Shaping a nanobody against an Alicyclobacillus aspartic protease

The site on this clan AA aspartic protease from Alicyclobacillus sp. SO9 posed a mixed chemical problem. Aliphatic and aromatic side chains lay among acidic residues and glycine-rich loops, so a binder had to cover greasy surface without leaving nearby charges and backbone groups short of partners.

The target sequence, possibly a single domain of the protein, was: MKIDPIDGLLFVTMTLTFRGKSRTIDQLVLDTGASHSVISMDAVDDIGIYGEIDDEIVVMHGIGGVERSIRKKIDSVEFGTFKVSEVNLDFANFDAHFGINGLLGADLLTAGRFVIDLDAMELYQK

The starting nanobody was: QVQLVESGGGSAQPGGSLRLSCAVSGSLSPLFVLGWFRQAPGKQRELVARIASLRSKINYADSVKGRFTISRDNGWNTVYLQSNSLKPEDSAVYYCNVRQLRLGVPVFENYWGQGTQVTVSS

Folding the sequences together gives this model.
Amino acid sequence: MKIDPIDGLLFVTMTLTFRGKSRTIDQLVLDTGASHSVISMDAVDDIGIYGEIDDEIVVMHGIGGVERSIRKKIDSVEFGTFKVSEVNLDFANFDAHFGINGLLGADLLTAGRFVIDLDAMELYQK
Amino acid sequence: QVQLVESGGGSAQPGGSLRLSCAVSGSLSPLFVLGWFRQAPGKQRELVARIASLRSKINYADSVKGRFTISRDNGWNTVYLQSNSLKPEDSAVYYCNVRQLRLGVPVFENYWGQGTQVTVSS
């Protein structure tokens, strides 16, 4: 799949399916330093992904406060030629003014055995 | 760590102008939003203007559109607020703010300056 380089960041897309509904999410930043991928709740609210009372909460600490994400079991995640079913994925509130819909981290990149080709600007499975 | 120091506040007559500056030091991530907020006595702090690192996207509060302009230098060392056509209701302490997302971990960070007073006489 193509990587879109903007302002020193590398953008990709993925498609999630949750409870039979699908959403393609753009403006995801490749972040090989993140152990877990994190998706903006605002990017997926139309397919019913939001906080529920028994959701697993993952805490992220920051200067100026504590940030929280929820972990949901997702029917499927797809990007490039990679597809995985029944996968846990984290969701958080992002300030919309950042202009991103999430981070694609090492969890999914290693699961799919991806190569980040910065010469071709492509993300593909080995 | 990011430090923010405001300057350029003071007194103005109605219809006058002030240029506020925010000196930015420390380590900015590639993903941040720098902005100006203001707080009048007895009121909540409110957004005035913000500029994002990504695509330099700018937003203004409705109350200042067409009168105030946010800008920055090329290195993001200084963020400005050019405040024209000032009104008594613009009187407030003006604060510089940055919100940022550090990649890698990730970490959300939020920093505020000390504030600079703007007083527009009635």

All structures and changes in binding described here came from computation, not from experiment. Residues were numbered sequentially along each chain, with no antibody numbering scheme. Each candidate carried substitutions in the binder and was compared with the parent, the best design up to that point.

The first candidate changed proline 106 to tyrosine and asparagine 110 to aspartate, both in CDR3. The proline had rested on target Leu103, and the asparagine had shared a backbone hydrogen bond with target Ile63. The pair was predicted to be tolerated, without gain, and was not kept. Tyr106 reached target Met60, Glu67, Ala92 and Phe94 and hydrogen bonded to the Asn93 backbone, but several links to Ile63 disappeared. Gains and losses may have cancelled.

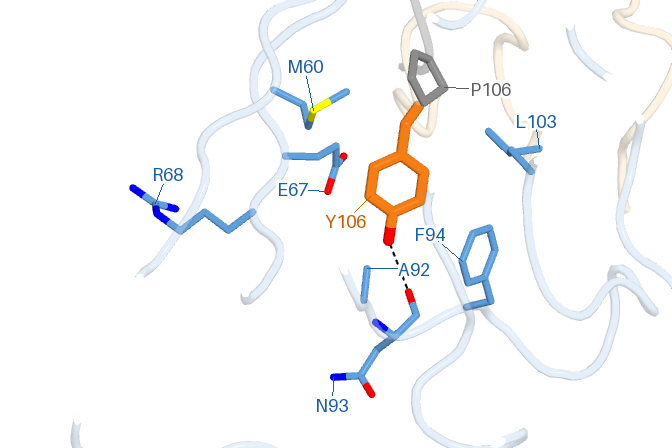
Proline 106 to tyrosine near target Met60, Glu67 and Phe94, with the old side chain gray, the new one orange and target residues blue. Each close-up shows one of several predicted models, with close polar atoms joined by dashes; only those that persist from model to model count as bonds in the text.

In CDR1, changing leucine 31 to phenylalanine replaced a side chain that lay against target Leu9 and Ile100. This candidate ranked far lower. It yielded no reliable bound structure, so crowding by the larger ring was only a possible explanation.

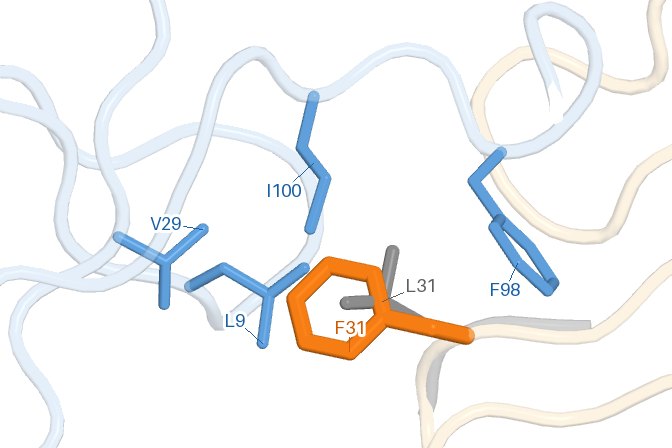
Leucine 31 to phenylalanine among target Leu9, Val29, Phe98 and Ile100.

Lysine 57 to threonine altered a CDR2 residue with no lasting target contact. The ranking hardly moved, and the parent stayed. Threonine also made no stable contact, as expected outside the interface.

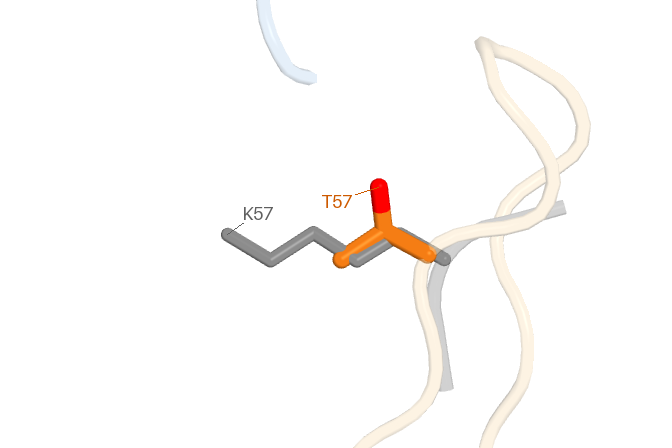
Lysine 57 to threonine, with no target residue close enough to show.

Another candidate combined asparagine 59 to histidine in CDR2 with glutamate 109 to aspartate in CDR3. The original residues had touched target His97 and Ile63, respectively. It ranked higher and became the parent. His59 remained against His97, while the shorter Asp109 added a hydrogen bond to the Ile63 backbone. Binder Val107 gained contact with target Gly62, although binder Phe108 lost its backbone bond to Ile63. Either substitution could have supplied the benefit.

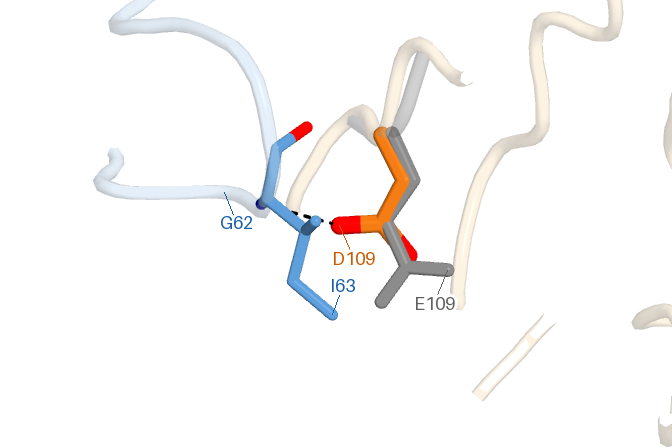
Glutamate 109 to aspartate beside target Gly62 and Ile63.

Phenylalanine 108 to leucine removed a CDR3 ring nestled among target Met60, Glu67, Phe94 and Phe98. The candidate was predicted to bind more weakly. Leucine kept Glu67 and Phe98 but lost Met60 and Phe94, suggesting that hydrophobicity without the ring's breadth was insufficient.

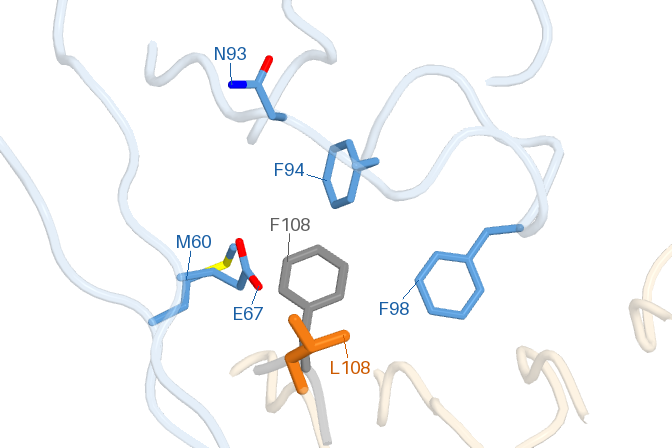
Phenylalanine 108 to leucine near target Met60, Glu67, Phe94 and Phe98.

Leucine 31 to valine shortened the side chain that met target Leu9 and Ile100. This was predicted to be advantageous and was carried forward. Valine touched target Phe98 instead, while binder Leu54 gained contact with target Leu9 and binder Arg99 with Phe98. A compact residue may have let its neighbors settle closer.

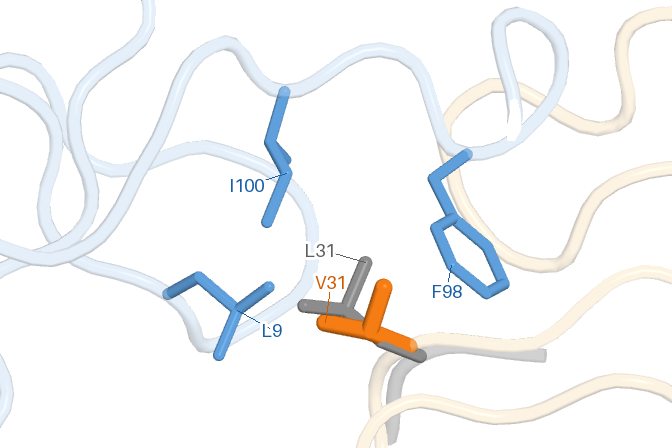
Leucine 31 to valine beside target Leu9, Phe98 and Ile100.

Arginine 99 to glutamate reversed the charge of a CDR3 residue that formed a salt bridge with target Glu67 and leaned on Phe98. The result ranked worse. Glutamate still touched Phe98, but the bridge was gone and its carboxylate sat near target Asp95, probably causing repulsion.

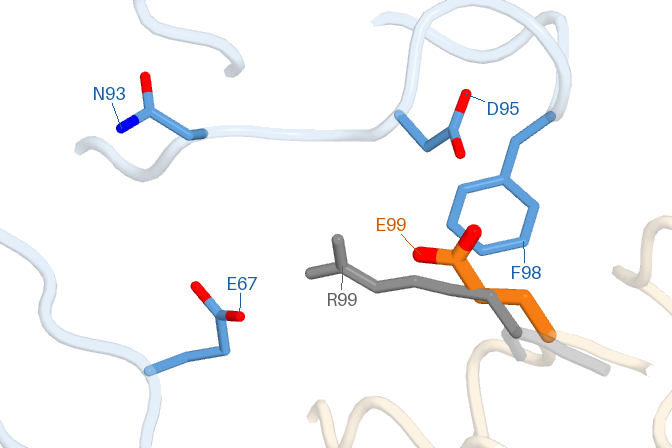
Arginine 99 to glutamate near target Glu67, Asp95 and Phe98.

Leucine 54 to arginine was paired with aspartate 109 to valine. The CDR2 leucine had contacted target Asp7, Leu9, Phe11 and Gly99, and the aspartate had bonded to the Ile63 backbone. Much weaker binding was predicted. Arg54 hydrogen bonded to the Gly99 backbone but left Asp7 and Leu9, and binder Arg55 lost its hold on target Ile6 and Asp7. Val109 touched Ile63 without the hydrogen bond. Both sites plausibly contributed.

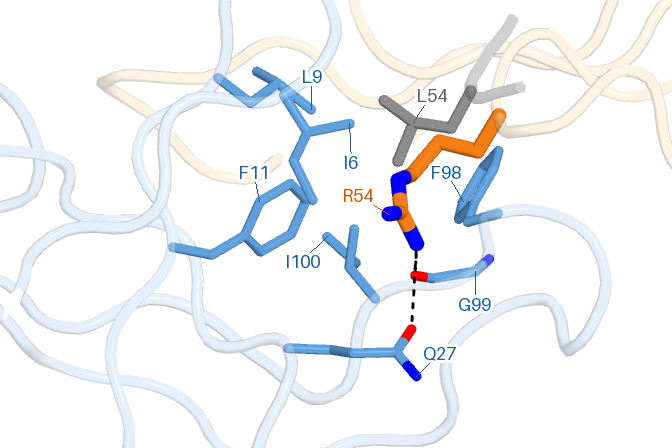
Leucine 54 to arginine near target Leu9, Phe11 and Gly99.

Aspartate 109 to tyrosine and asparagine 110 to leucine replaced neighbors that both hydrogen bonded to the backbone of target Ile63. Together they ranked far lower. Tyr109 merely lay against Ile63, Leu110 had no persistent contact, and binder Val107 left target Met60 and Gly62. Although binder Phe108 regained its backbone bond to Ile63, this stretch of CDR3 apparently fitted less well.

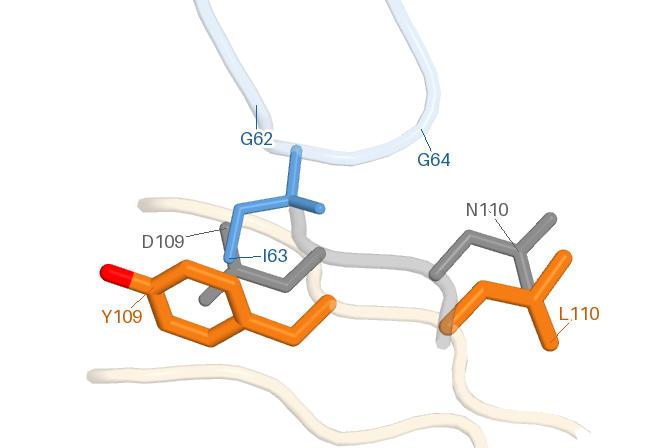
Aspartate 109 to tyrosine and asparagine 110 to leucine beside target Gly62, Ile63 and Gly64.

Valine 31 to leucine came with proline 106 to phenylalanine. The valine had touched target Phe98, and the proline target Val38 and Leu103. The combination was predicted to be damaging. Leu31 added target Leu9 and Ile100, and Phe106 spread onto Met60, Ala92 and Phe94, but binder Arg50 lost its hydrogen bond to target His97. Undoing the valine substitution may have explained the decline, leaving the effect of Phe106 uncertain.

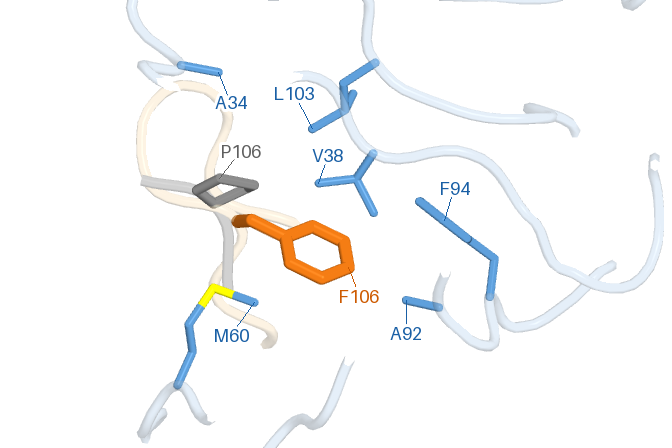
Proline 106 to phenylalanine near target Val38, Met60, Ala92 and Phe94.

Proline 30 to arginine changed a CDR1 residue resting on target Leu9. The candidate ranked better and took over as the parent. Arginine kept that contact, and binder Val31 now reached Leu9 as binder Leu54 left it. A freer backbone or attraction to nearby target Asp7 might have helped, though Arg30 formed no salt bridge.

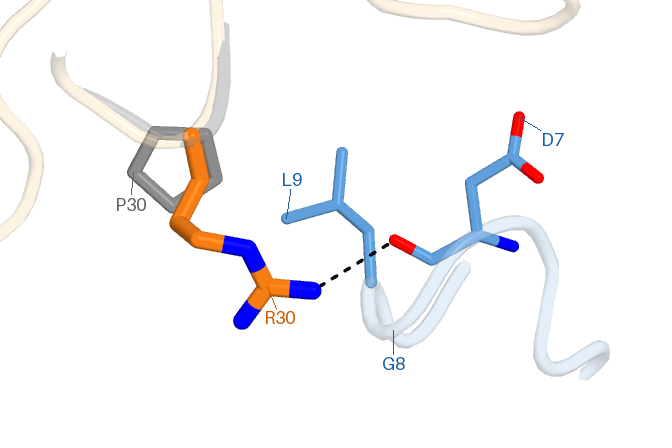
Proline 30 to arginine beside target Asp7, Gly8 and Leu9.

Valine 33 to threonine exchanged a methyl group for a hydroxyl where CDR1 met target His97 and Phe98. Predicted binding fell sharply. Threonine retained only Phe98, and binder Val31 lost target Leu9. Since the two side chains were similar in size, the likely cost was burying a polar group without a partner.

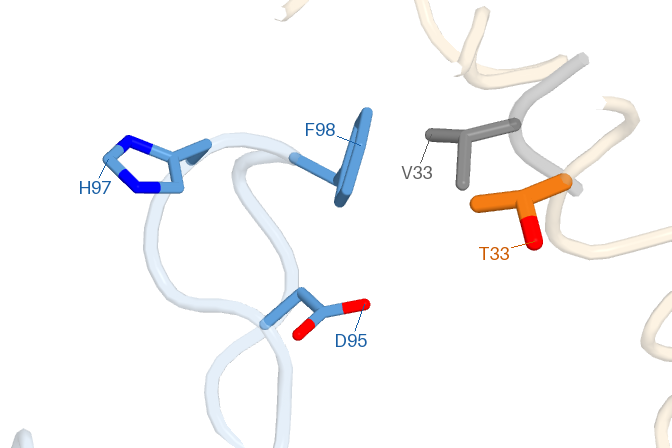
Valine 33 to threonine near target Asp95, His97 and Phe98.

Histidine 59 to asparagine restored the original residue opposite target His97. It ranked lower. Asparagine also touched His97, so the contacts offered little explanation, though a ring may have stacked better. This isolated reversal showed that His59 contributed in its own right.

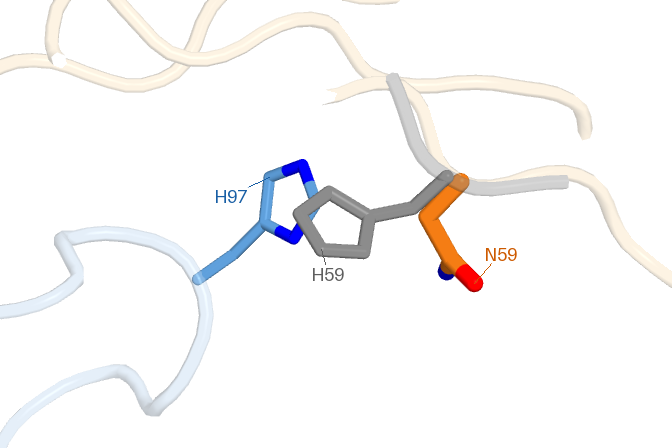
Histidine 59 to asparagine beside target His97.

One CDR3 candidate joined glutamine 100 to tyrosine with phenylalanine 108 to glutamine. The original glutamine had only grazed target Phe98, whereas the phenylalanine had contacted Met60, Glu67, Phe94 and Phe98. The pair ranked far worse. Tyr100 remained marginal, and Gln108 lost Met60 while hydrogen bonding to target Glu67, Asn93 and Asp95. Those bonds probably could not repay the loss of the ring, although the tyrosine may have shared the blame.

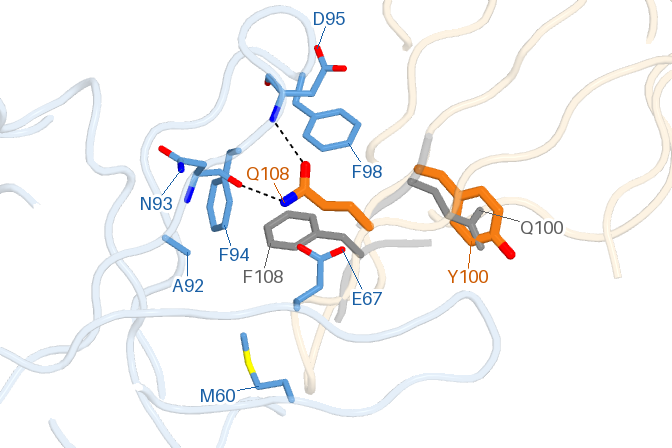
Phenylalanine 108 to glutamine and glutamine 100 to tyrosine near target Glu67, Asn93, Asp95 and Phe98.

Phenylalanine 108 to glycine removed the whole side chain from that same pocket. This was predicted to be severely damaging. Glycine made no lasting contact, and binder Leu101 and Leu103 both left the target's Leu103. An empty pocket and a looser CDR3 were the likely causes.

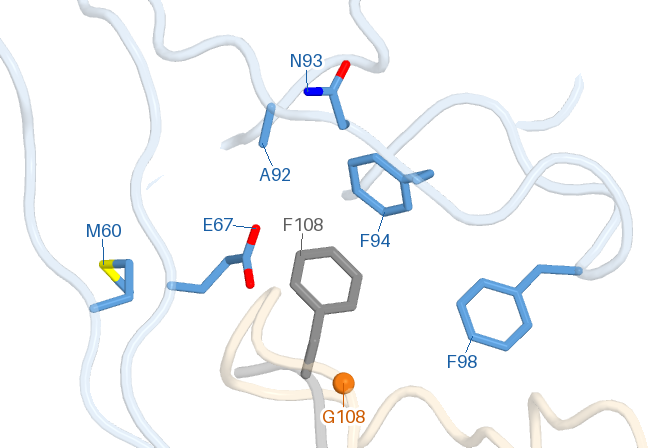
Phenylalanine 108 to glycine near target Met60, Phe94 and Phe98.

Leucine 54 to lysine accompanied arginine 99 to tyrosine. The leucine had touched target Asp7, Phe11 and Gly99, and the arginine Glu67 and Phe98. The candidate ranked far below the parent. Lys54 hydrogen bonded to target Gln27 and the Gly99 backbone but left Asp7, while Tyr99 replaced the Glu67 salt bridge with a hydrogen bond. Binder Arg50 also lost its bond to target His97. Burying charge at one position and removing it at the other could each have hurt.

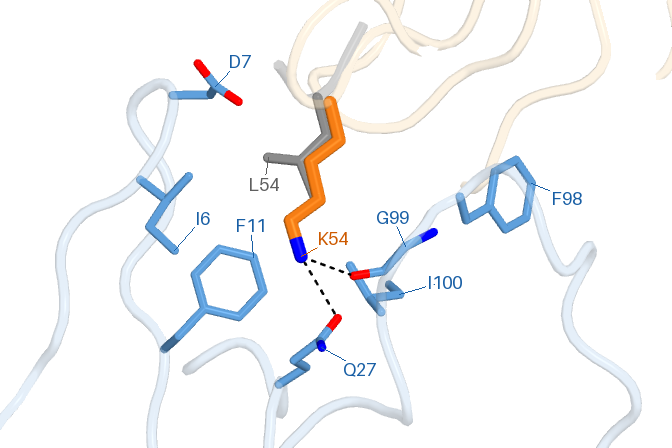
Leucine 54 to lysine near target Phe11, Gln27 and Gly99.

Arginine 30 to lysine kept a positive charge on the residue touching target Leu9. Predicted binding was essentially unchanged, so arginine stayed. Lysine preserved the contact and added a hydrogen bond to the target's Gly8 backbone, suggesting that either long, basic side chain sufficed.

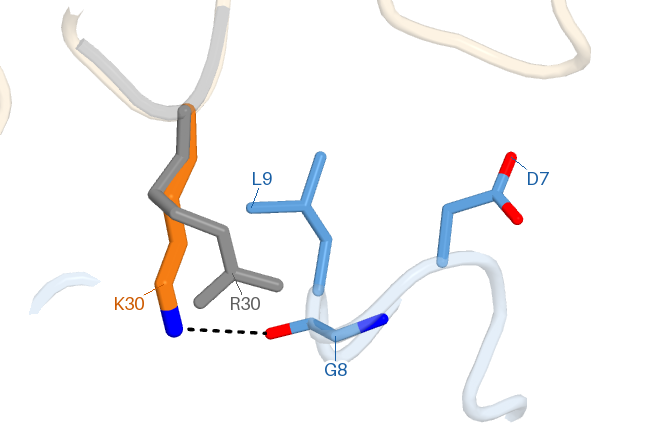
Arginine 30 to lysine beside target Asp7, Gly8 and Leu9.

Arginine 99 to lysine made the same exchange at the residue contacting target Glu67 and Phe98. It ranked level with the parent and was not adopted. Lysine formed its salt bridge with target Asp95 instead, as the starting design's arginine had done. Positive charge seemed to matter more than which acid received it.

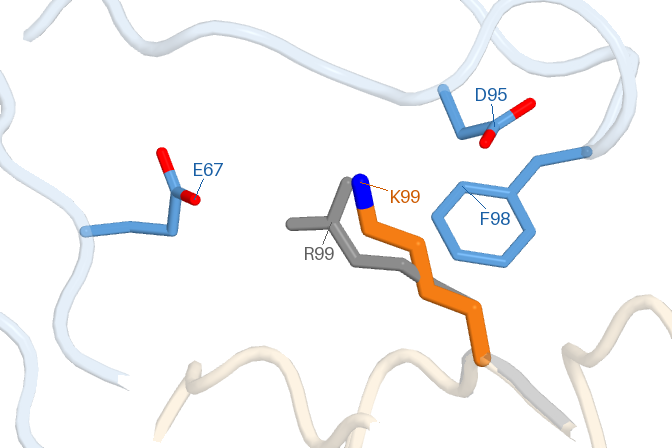
Arginine 99 to lysine near target Glu67, Asp95 and Phe98.

The best design carried proline 30 to arginine, leucine 31 to valine, asparagine 59 to histidine and glutamate 109 to aspartate. It ranked far higher than the starting nanobody, and its interface was modelled with confidence.

Its sequence was: QVQLVESGGGSAQPGGSLRLSCAVSGSLSRVFVLGWFRQAPGKQRELVARIASLRSKIHYADSVKGRFTISRDNGWNTVYLQSNSLKPEDSAVYYCNVRQLRLGVPVFDNYWGQGTQVTVSS

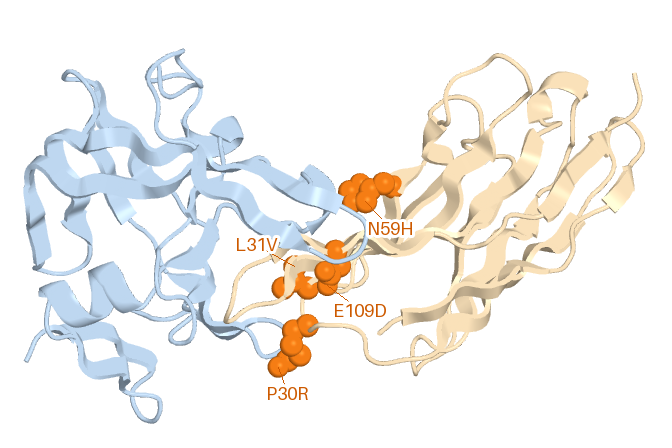
The final complex, with the target pale blue, the binder pale orange and side chains that differ from the start as orange spheres.

Overall, the predictions favored a closely fitted nonpolar core around target Phe94, His97 and Phe98, covered by an aromatic ring at binder position 108, compact valines at 31 and 33, and histidine at 59. They favored arginine or lysine at binder position 99, facing target Glu67 and Asp95, and at 30, beside target Leu9. With less certainty, because these were varied only in pairs, they supported binder Leu54 against target Phe11, and binder Asp109 and Asn110 bonding to the target's Ile63 backbone. They disfavored shrinking binder Phe108, adding bulk at 31, placing a hydroxyl at 33 or putting an acid at 99, and they gave no reliable reward for extra contacts that came at the expense of existing ones.